# Substitutions in a minibinder for a bacterial N-acetyltransferase domain-containing protein

The target is a bacterial N-acetyltransferase domain-containing protein.

Target sequence: MIRIGYNGLNNFKINIMDYKITHQPEQKLFKTEVDGRTAFVEYRLLGDYLDIIHTIVPKPIEGRGIAAALVKAAYDFALANGMKPKATCSYAVRWLERHPEMNADS

Starting binder sequence: SYRRRVRIYKRQVAQLRRLAKRIKSPQNRALLLKKVDTAEDMVYDFEDVVEAGSSEERAERAKENTEEALGLLFLFAMLFIAQ

Backbone model:
């Protein structure tokens, strides 16, 4: 019978959207390695804003939700530290349009 | 068509969110909802691939990844509800 256990979702298919994201604040990067490839988000700090300026996901690992996970990690960090999200990168612009909860004034 | 698939996947995300509310364990409910949020982002990424007129190989790969993720989430939603 199906008693997979409560941790089964995280253990099932190691890459089912469970990415280990590392923040490198010195380089202003959030990055992850998937299948030996590195994807990252680069940001800059502008006043009270964390502005995402680049979103890079190598083609072999695209379409797996990696860019969105990196963008979310960066903005979660911003909110946890009293900063506001801003997007210069076109991917991040579309992401923020889909996630209005990231903007407290909306 | 791929555009029809985009609409189906968006509907499936909504269905998953409704199912998640039936999960009694707060920990399992939160876990599933977090994964559903990621799957929704995959659906939007697939939509971007479709709207950009990308190659059929690229679109088909994104479709397969999205369907696999959604299918697993439906399975776990039902397992968590049955607990």
């Amino acid at each position: 019978m199906i008693r997979i256990g409560y941790n089964g979702l995280n253990n099932f298919k190691i890459n089912i959207m469970d990415y280990k994201i590392t923040h490198q604040p010195e380089q202003k990067l959030f990055k992850t390695e998937v299948d030996g490839r590195t994807a990252f988000v680069e940001y800059r700090l502008l006043g009270d804003y964390l502005d995402i300026i680049h979103t890079i996901v190598p083609k072999p690992i695209e379409g797996r939700g990696i860019a969105a996970a990196l963008v979310k990690a960066a903005y979660d960090f911003a909110l946890a530290n009293g900063m506001k999200p801003k997007a210069t990168c076109s991917y991040a612009v579309r992401w923020l349009e889909r996630h209005p909860e990231m903007n407290a004034d909306s | 068509s791929y555009r029809r698939r985009v609409r189906i996947y968006k509907r499936q995300v909504a269905q998953l969110r409704r199912l998640a509310k039936r999960i009694k364990s707060p920990q399992n409910r939160a876990l599933l909802l977090k994964k559903v949020d990621t799957a929704e982002d995959m659906v939007y990424d697939f939509e971007d691939v479709v709207e950009a007129g990308s190659s059929e190989e690229r679109a088909e790969r994104a479709k397969e990844n999205t369907e696999e993720a959604l299918g697993l989430l439906f399975l776990f939603a039902m397992l968590f509800i049955a607990q």

Every structure described here, like every gain, loss or lack of change in binding, is computed rather than measured.

## Trial 1

Binder Asp45, in helix 2, rests against target Tyr91 and hydrogen-bonds to it. Does p.Asp45Asn weaken the modelled interaction?

Prediction: Yes, it is expected to weaken it greatly, and the starting design remains the baseline. Asn45 only grazes target Gly63, and binder Lys35 loses its hydrogen bond to target Asn10. Since the two side chains are similar in size, the charged carboxylate is probably the better partner for the tyrosine.

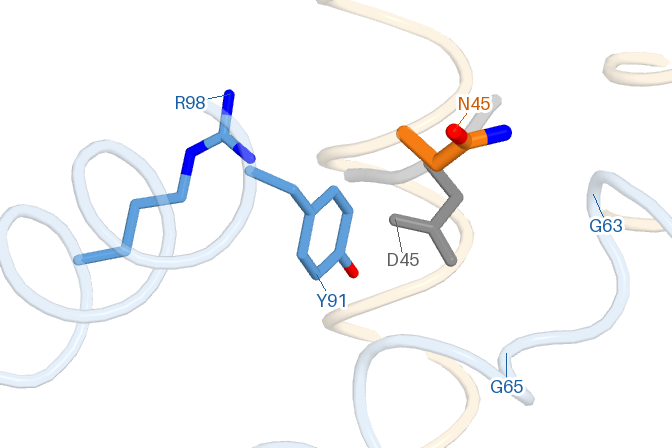
The p.Asp45Asn site, with the old side chain in gray, the new one in orange, and target Gly63, Gly65, Tyr91 and Arg98 in blue. Here and below, any dashes link polar atoms that lie close in one sampled model; some don't hold up in repeat predictions, and the text doesn't count them.

## Trial 2

Binder Tyr44, in helix 2, lies against target Arg98. Does p.Tyr44Trp leave the predicted affinity intact?

Prediction: No, computed affinity actually increases, and p.Tyr44Trp joins the baseline. Trp44 touches both target Arg98 and His99, while binder Glu47 and Asp48 gain salt bridges to that arginine. Contacts farther away also rearrange. The larger ring may cover this patch better and help position the arginine.

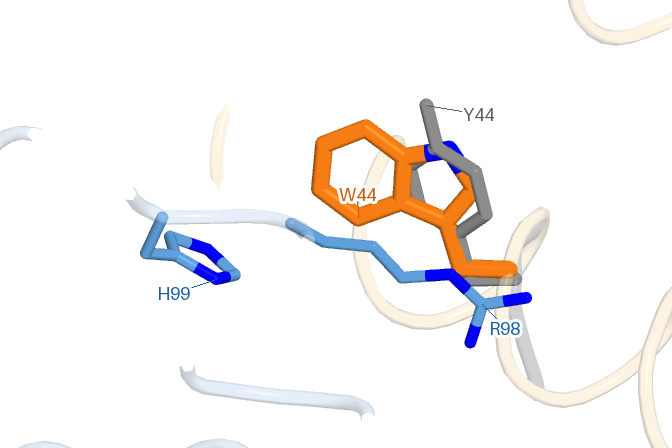
The p.Tyr44Trp site with target Arg98 and His99.

## Trial 3

Binder Asn28, in helix 2, has no consistent contact with the target. Is p.Asn28Phe expected to make the binder stick better?

Prediction: No, modelled binding stays roughly where it was, and the baseline is kept. Phe28 finds no lasting partner either, so its ring presumably adds little to the interface.

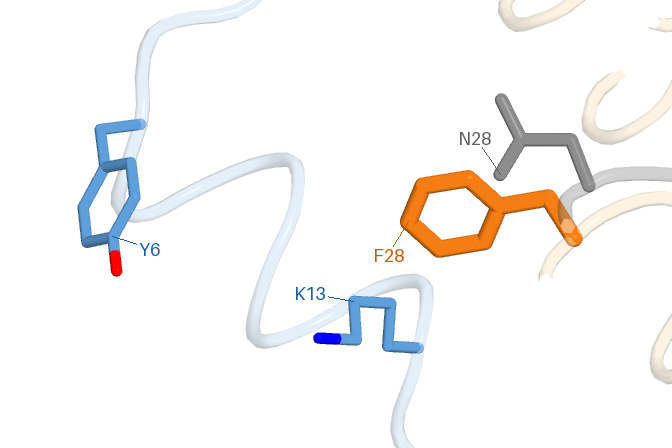
The p.Asn28Phe site with target Tyr6 and Lys13.

## Trial 4

Binder Glu47, in helix 2, forms a salt bridge with target Arg98. Does p.Glu47Leu weaken the computed interaction?

Prediction: Yes, the modelled interaction weakens, so Glu47 stays. Leu47 merely brushes the arginine. Binder Trp44 also loses contact with target His99, and binder Lys35 loses its salt bridge to target Asp18. A nonpolar side chain probably fits poorly at this charged patch.

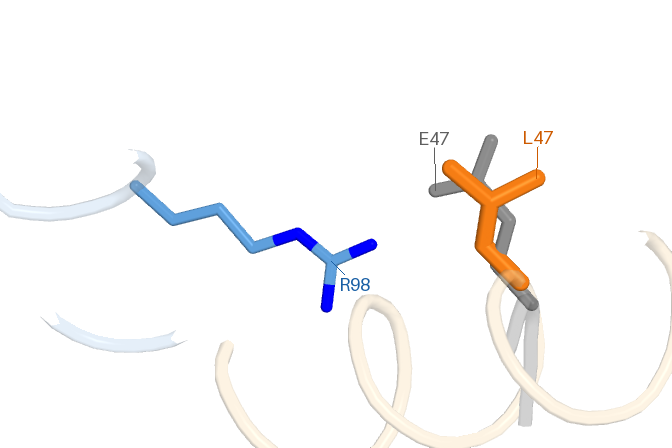
The p.Glu47Leu site with target Arg98.

## Trial 5

Binder Lys35, in helix 2, touches target Ile14 and Met17, hydrogen-bonds to the Ile14 backbone and forms a salt bridge with target Asp18. Does p.Lys35Ala leave the modelled affinity intact?

Prediction: No, predicted affinity drops, and Lys35 is retained. Ala35 sits against target Phe12 and Met17, the binder shifts on the target, and binder Ala69 parts from Met17. A methyl group may be too short to keep this part of the helix seated.

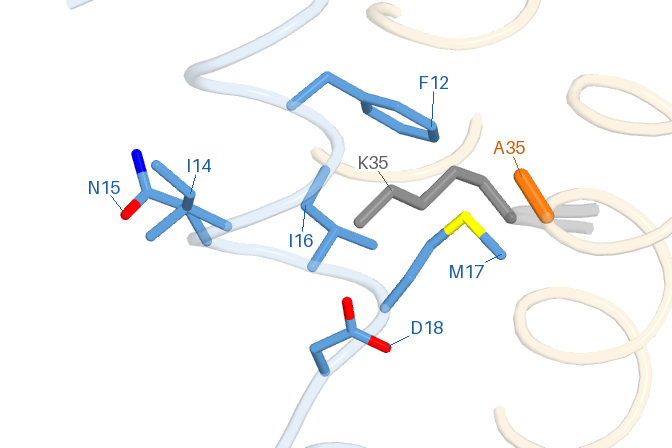
The p.Lys35Ala site with target Phe12 and Ile14 through Asp18.

## Trial 6

Binder Asn28 lacks a regular partner on the target. Does p.Asn28Tyr improve predicted binding?

Prediction: No, computed binding is about the same, and the baseline stands. Tyr28 skims target Ile4, Gly5 and Tyr6. Elsewhere, binder Lys35 and Asn65 reach target Ile16 and Arg64, respectively, while binder Phe76 leaves target Ile14. With neither aromatic residue helping, position 28 seems peripheral.

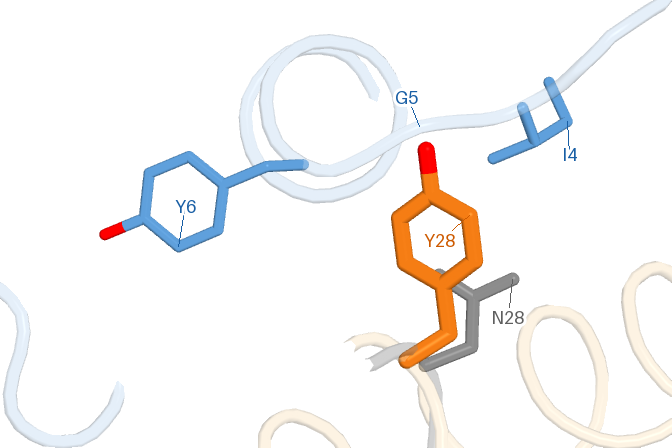
The p.Asn28Tyr site with target Ile4, Gly5 and Tyr6.

## Trial 7

Binder Phe80, in helix 3, leans on target Leu9. Is p.Phe80Leu predicted to weaken the interaction?

Prediction: No, the modelled interaction is essentially unaffected, and the baseline keeps Phe80. Leu80 makes no persistent target contact, which suggests that the ring's contact with target Leu9 contributes little.

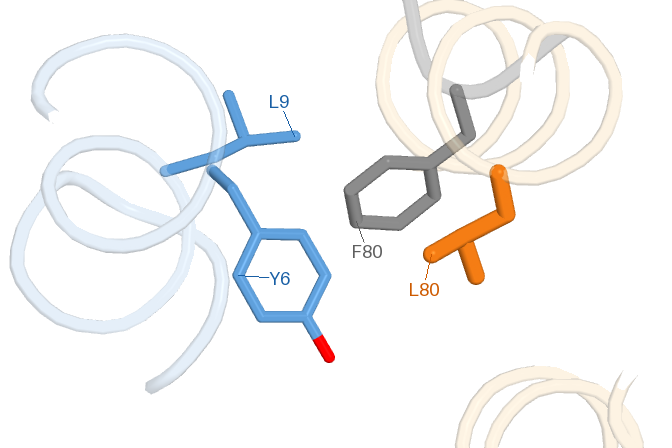
The p.Phe80Leu site with target Tyr6 and Leu9.

## Trial 8

Binder Thr38, in helix 2, sits against target Met17. Does p.Thr38Ala leave the computed affinity intact?

Prediction: No, predicted affinity rises, and p.Thr38Ala is carried forward with p.Tyr44Trp. Ala38 still touches the methionine and binder Ala39 now joins it, although binder Lys35 loses its hydrogen bond to target Ile14 and its salt bridge to target Asp18. A smaller, nonpolar side chain probably lets the methionine settle closer to the helix.

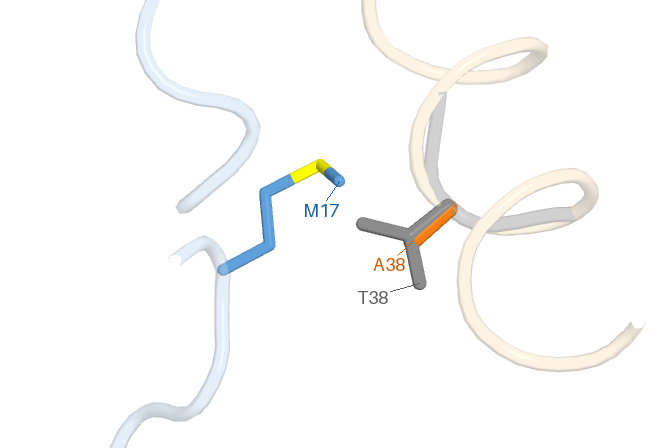
The p.Thr38Ala site with target Met17.

## Trial 9

In this baseline, binder Glu47 still pairs with target Arg98. Is p.Glu47Gln expected to make the binder stick better?

Prediction: No, modelled binding hardly moves, so Glu47 remains. Gln47 has no stable target contact, while binder Arg61 gains a salt bridge to target Glu62. Set beside the leucine result, this suggests that polarity matters more than charge here, though the two trials use different baselines.

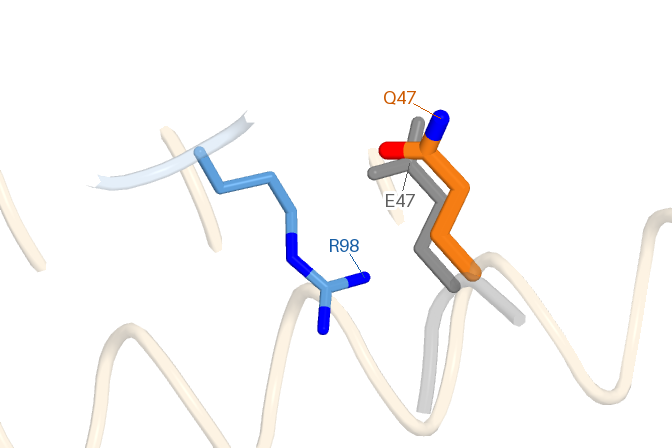
The p.Glu47Gln site with target Arg98.

## Trial 10

Binder Lys35 now hydrogen-bonds to the backbone of target Ile16. Does p.Lys35Glu weaken the modelled interaction?

Prediction: Yes, the predicted interaction is weaker, and the baseline is unchanged. Glu35 also bonds to that backbone and touches target Ile14 and Asn15, but the binder changes position. Despite some new contacts, binder Ala39 leaves target Met17, and binder Glu47 loses its salt bridge to target Arg98. Repulsion from nearby target Asp18 may drive the shift.

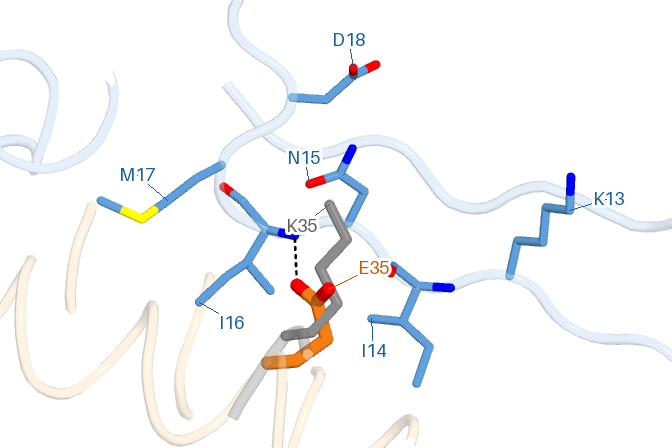
The p.Lys35Glu site with target Lys13 through Asp18.

## Trial 11

Binder Ala69, in helix 3, touches target Met17. Does p.Ala69Leu leave the predicted affinity intact?

Prediction: Yes, computed affinity is intact, and the baseline keeps Ala69. Leu69 meets the same methionine, which loses its contact with binder Ala39. Binder Lys35 regains its salt bridge to target Asp18, and binder Leu79 reaches target Leu9. The extra bulk appears to trade contacts without a net benefit.

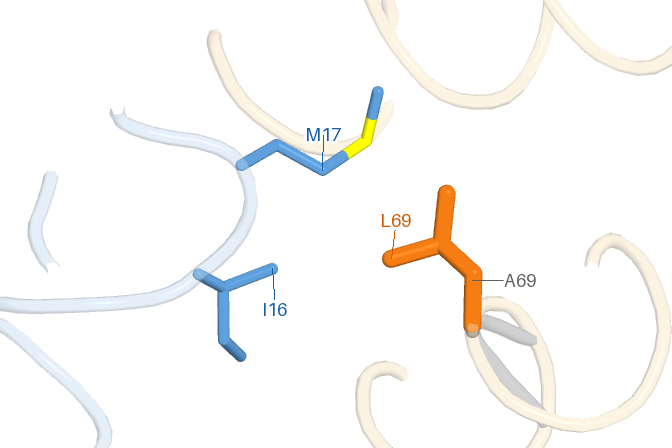
The p.Ala69Leu site with target Ile16 and Met17.

## Trial 12

Binder Lys35 holds the backbone of target Ile16 through a hydrogen bond. Does p.Lys35Asp improve modelled binding?

Prediction: No, it makes predicted binding much worse, so Lys35 stays. Asp35 touches target Ile14, Asn15 and Ile16 and hydrogen-bonds to the backbone of the last two. However, the binder shifts, separating its Ala39 from target Met17 and its Phe76 from target Leu9. Aspartate may combine two drawbacks, short reach and a negative charge near target Asp18.

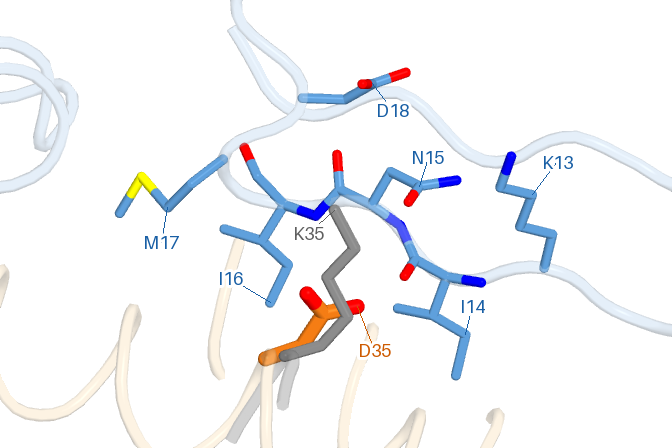
The p.Lys35Asp site with target Lys13 through Asp18.

## Trial 13

Binder Ala62, in helix 3, makes no sustained contact with the target. Does p.Ala62Tyr weaken the computed interaction?

Prediction: No, the modelled interaction tightens, and p.Ala62Tyr enters the baseline. Tyr62 lies against target Glu62 and Gly63. Binder Asn65 gains a hydrogen bond to the backbone of target Glu62 and a contact with target Arg64, and binder Lys35 pairs with target Asp18 again. The ring likely spans a gap to this loop, where glycine leaves the backbone accessible.

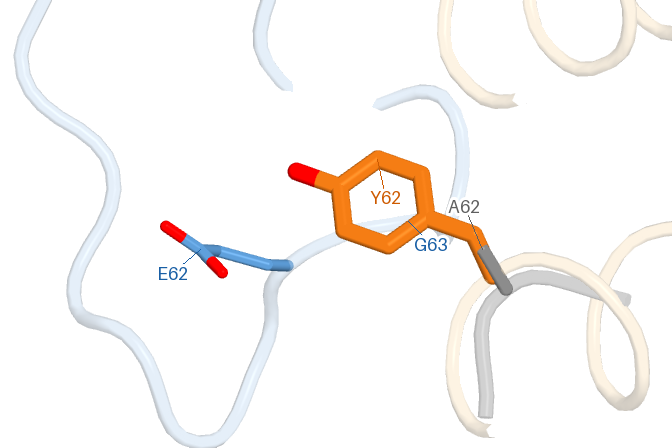
The p.Ala62Tyr site with target Glu62 and Gly63.

## Trial 14

Binder Leu73, in helix 3, rests on target Ile16. Does p.Leu73Phe leave the modelled affinity intact?

Prediction: Yes, predicted affinity holds, and Leu73 is kept. Phe73 touches both target Ile16 and Met17. Binder Lys35 gains a hydrogen bond to the backbone of target Ile14, while binder Leu79 leaves target Phe12. Either hydrophobic side chain seems adequate for this nonpolar patch.

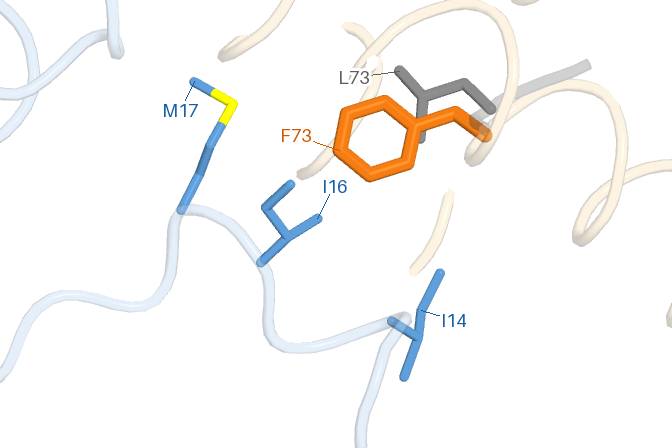
The p.Leu73Phe site with target Ile14, Ile16 and Met17.

## Trial 15

Binder Glu68, in helix 3, lies against target Ile2. Is p.Glu68Lys expected to make the binder stick better?

Prediction: No, computed binding stays about level, and Glu68 remains. Lys68 has no regular target partner. Binder Phe80 gains contact with target Phe12, while binder Asn65 loses its hydrogen bond to the backbone of target Gly63. The charge probably matters little because the glutamate has no salt bridge to the target.

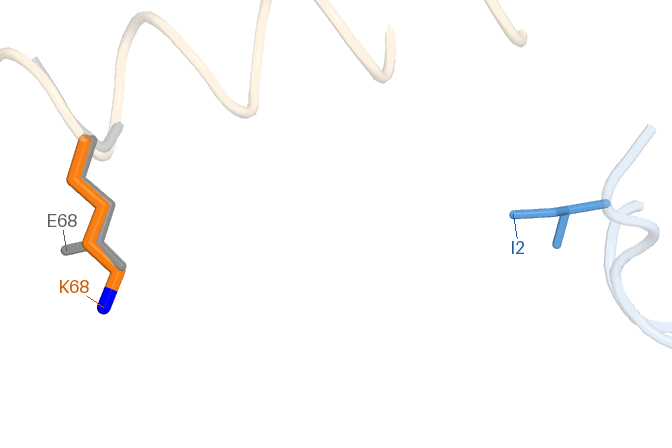
The p.Glu68Lys site with target Ile2.

## Trial 16

Binder Lys35 now touches target Ile14, hydrogen-bonds to the backbone of target Ile16 and pairs with target Asp18. Does p.Lys35Leu weaken the predicted interaction?

Prediction: No, the computed interaction is essentially unaffected, and the baseline stands. Leu35 only grazes target Met17, while binder Asp48 gains a packing contact with target Arg94. The lysine's polar bonds thus appear dispensable in this baseline. A fairly large side chain without negative charge may suffice, although the contacts alone do not explain why leucine is tolerated.

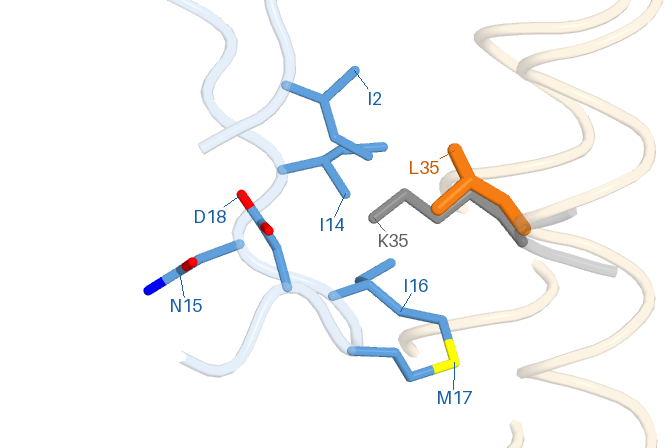
The p.Lys35Leu site with target Ile2 and Ile14 through Asp18.

## Trial 17

Binder Leu79, in helix 3, contacts target Phe12. Does p.Leu79Phe leave the computed affinity intact?

Prediction: Yes, modelled affinity is about the same, and Leu79 stays. Phe79 reaches target Leu9 as well as Phe12, but extra contact near the end of the helix seems to add little.

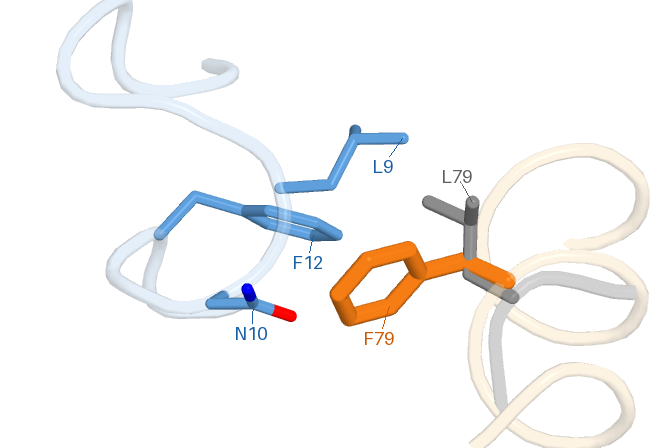
The p.Leu79Phe site with target Leu9, Asn10 and Phe12.

## The resulting design

The best design overall carries p.Thr38Ala, p.Tyr44Trp and p.Ala62Tyr. It is predicted to bind far better than the starting design, and its interface is modelled with confidence.

Final binder sequence: SYRRRVRIYKRQVAQLRRLAKRIKSPQNRALLLKKVDAAEDMVWDFEDVVEAGSSEERAERYKENTEEALGLLFLFAMLFIAQ

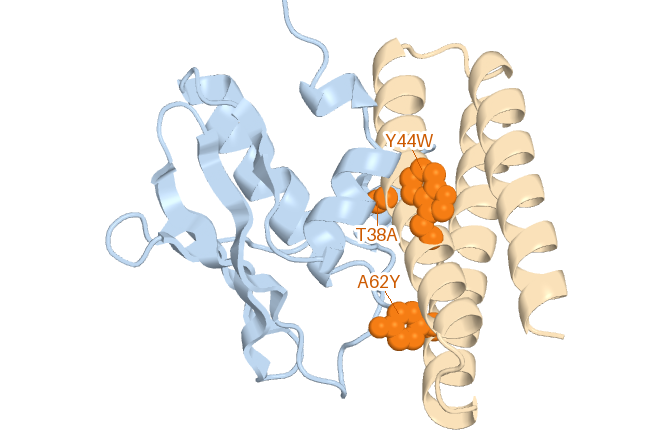
The whole final complex, with the target in pale blue, the binder in pale orange and the side chains that differ from the start as orange spheres.

## What the predictions favor

On binder helix 2, the predictions favor tryptophan at 44, against target Arg98 and His99, and a small alanine at 38, against target Met17. They strongly favor keeping aspartate at 45, facing target Tyr91. Position 47 appears to need a polar side chain, and position 35 a sizeable, non-acidic one such as lysine or leucine.

On helix 3, they favor tyrosine at 62, reaching the target loop at Glu62 and Gly63, and accept leucine or phenylalanine at 73 and 79. Binder Asp41, Met42, Asp48, Asn65 and Phe76 also line the modelled interface, but no substitution tests them. The changes tried at binder positions 28, 68, 69 and 80 make little predicted difference.

The choices to avoid are asparagine at 45 and aspartate at 35, which carry the largest predicted losses, followed by glutamate or alanine at 35 and leucine at 47.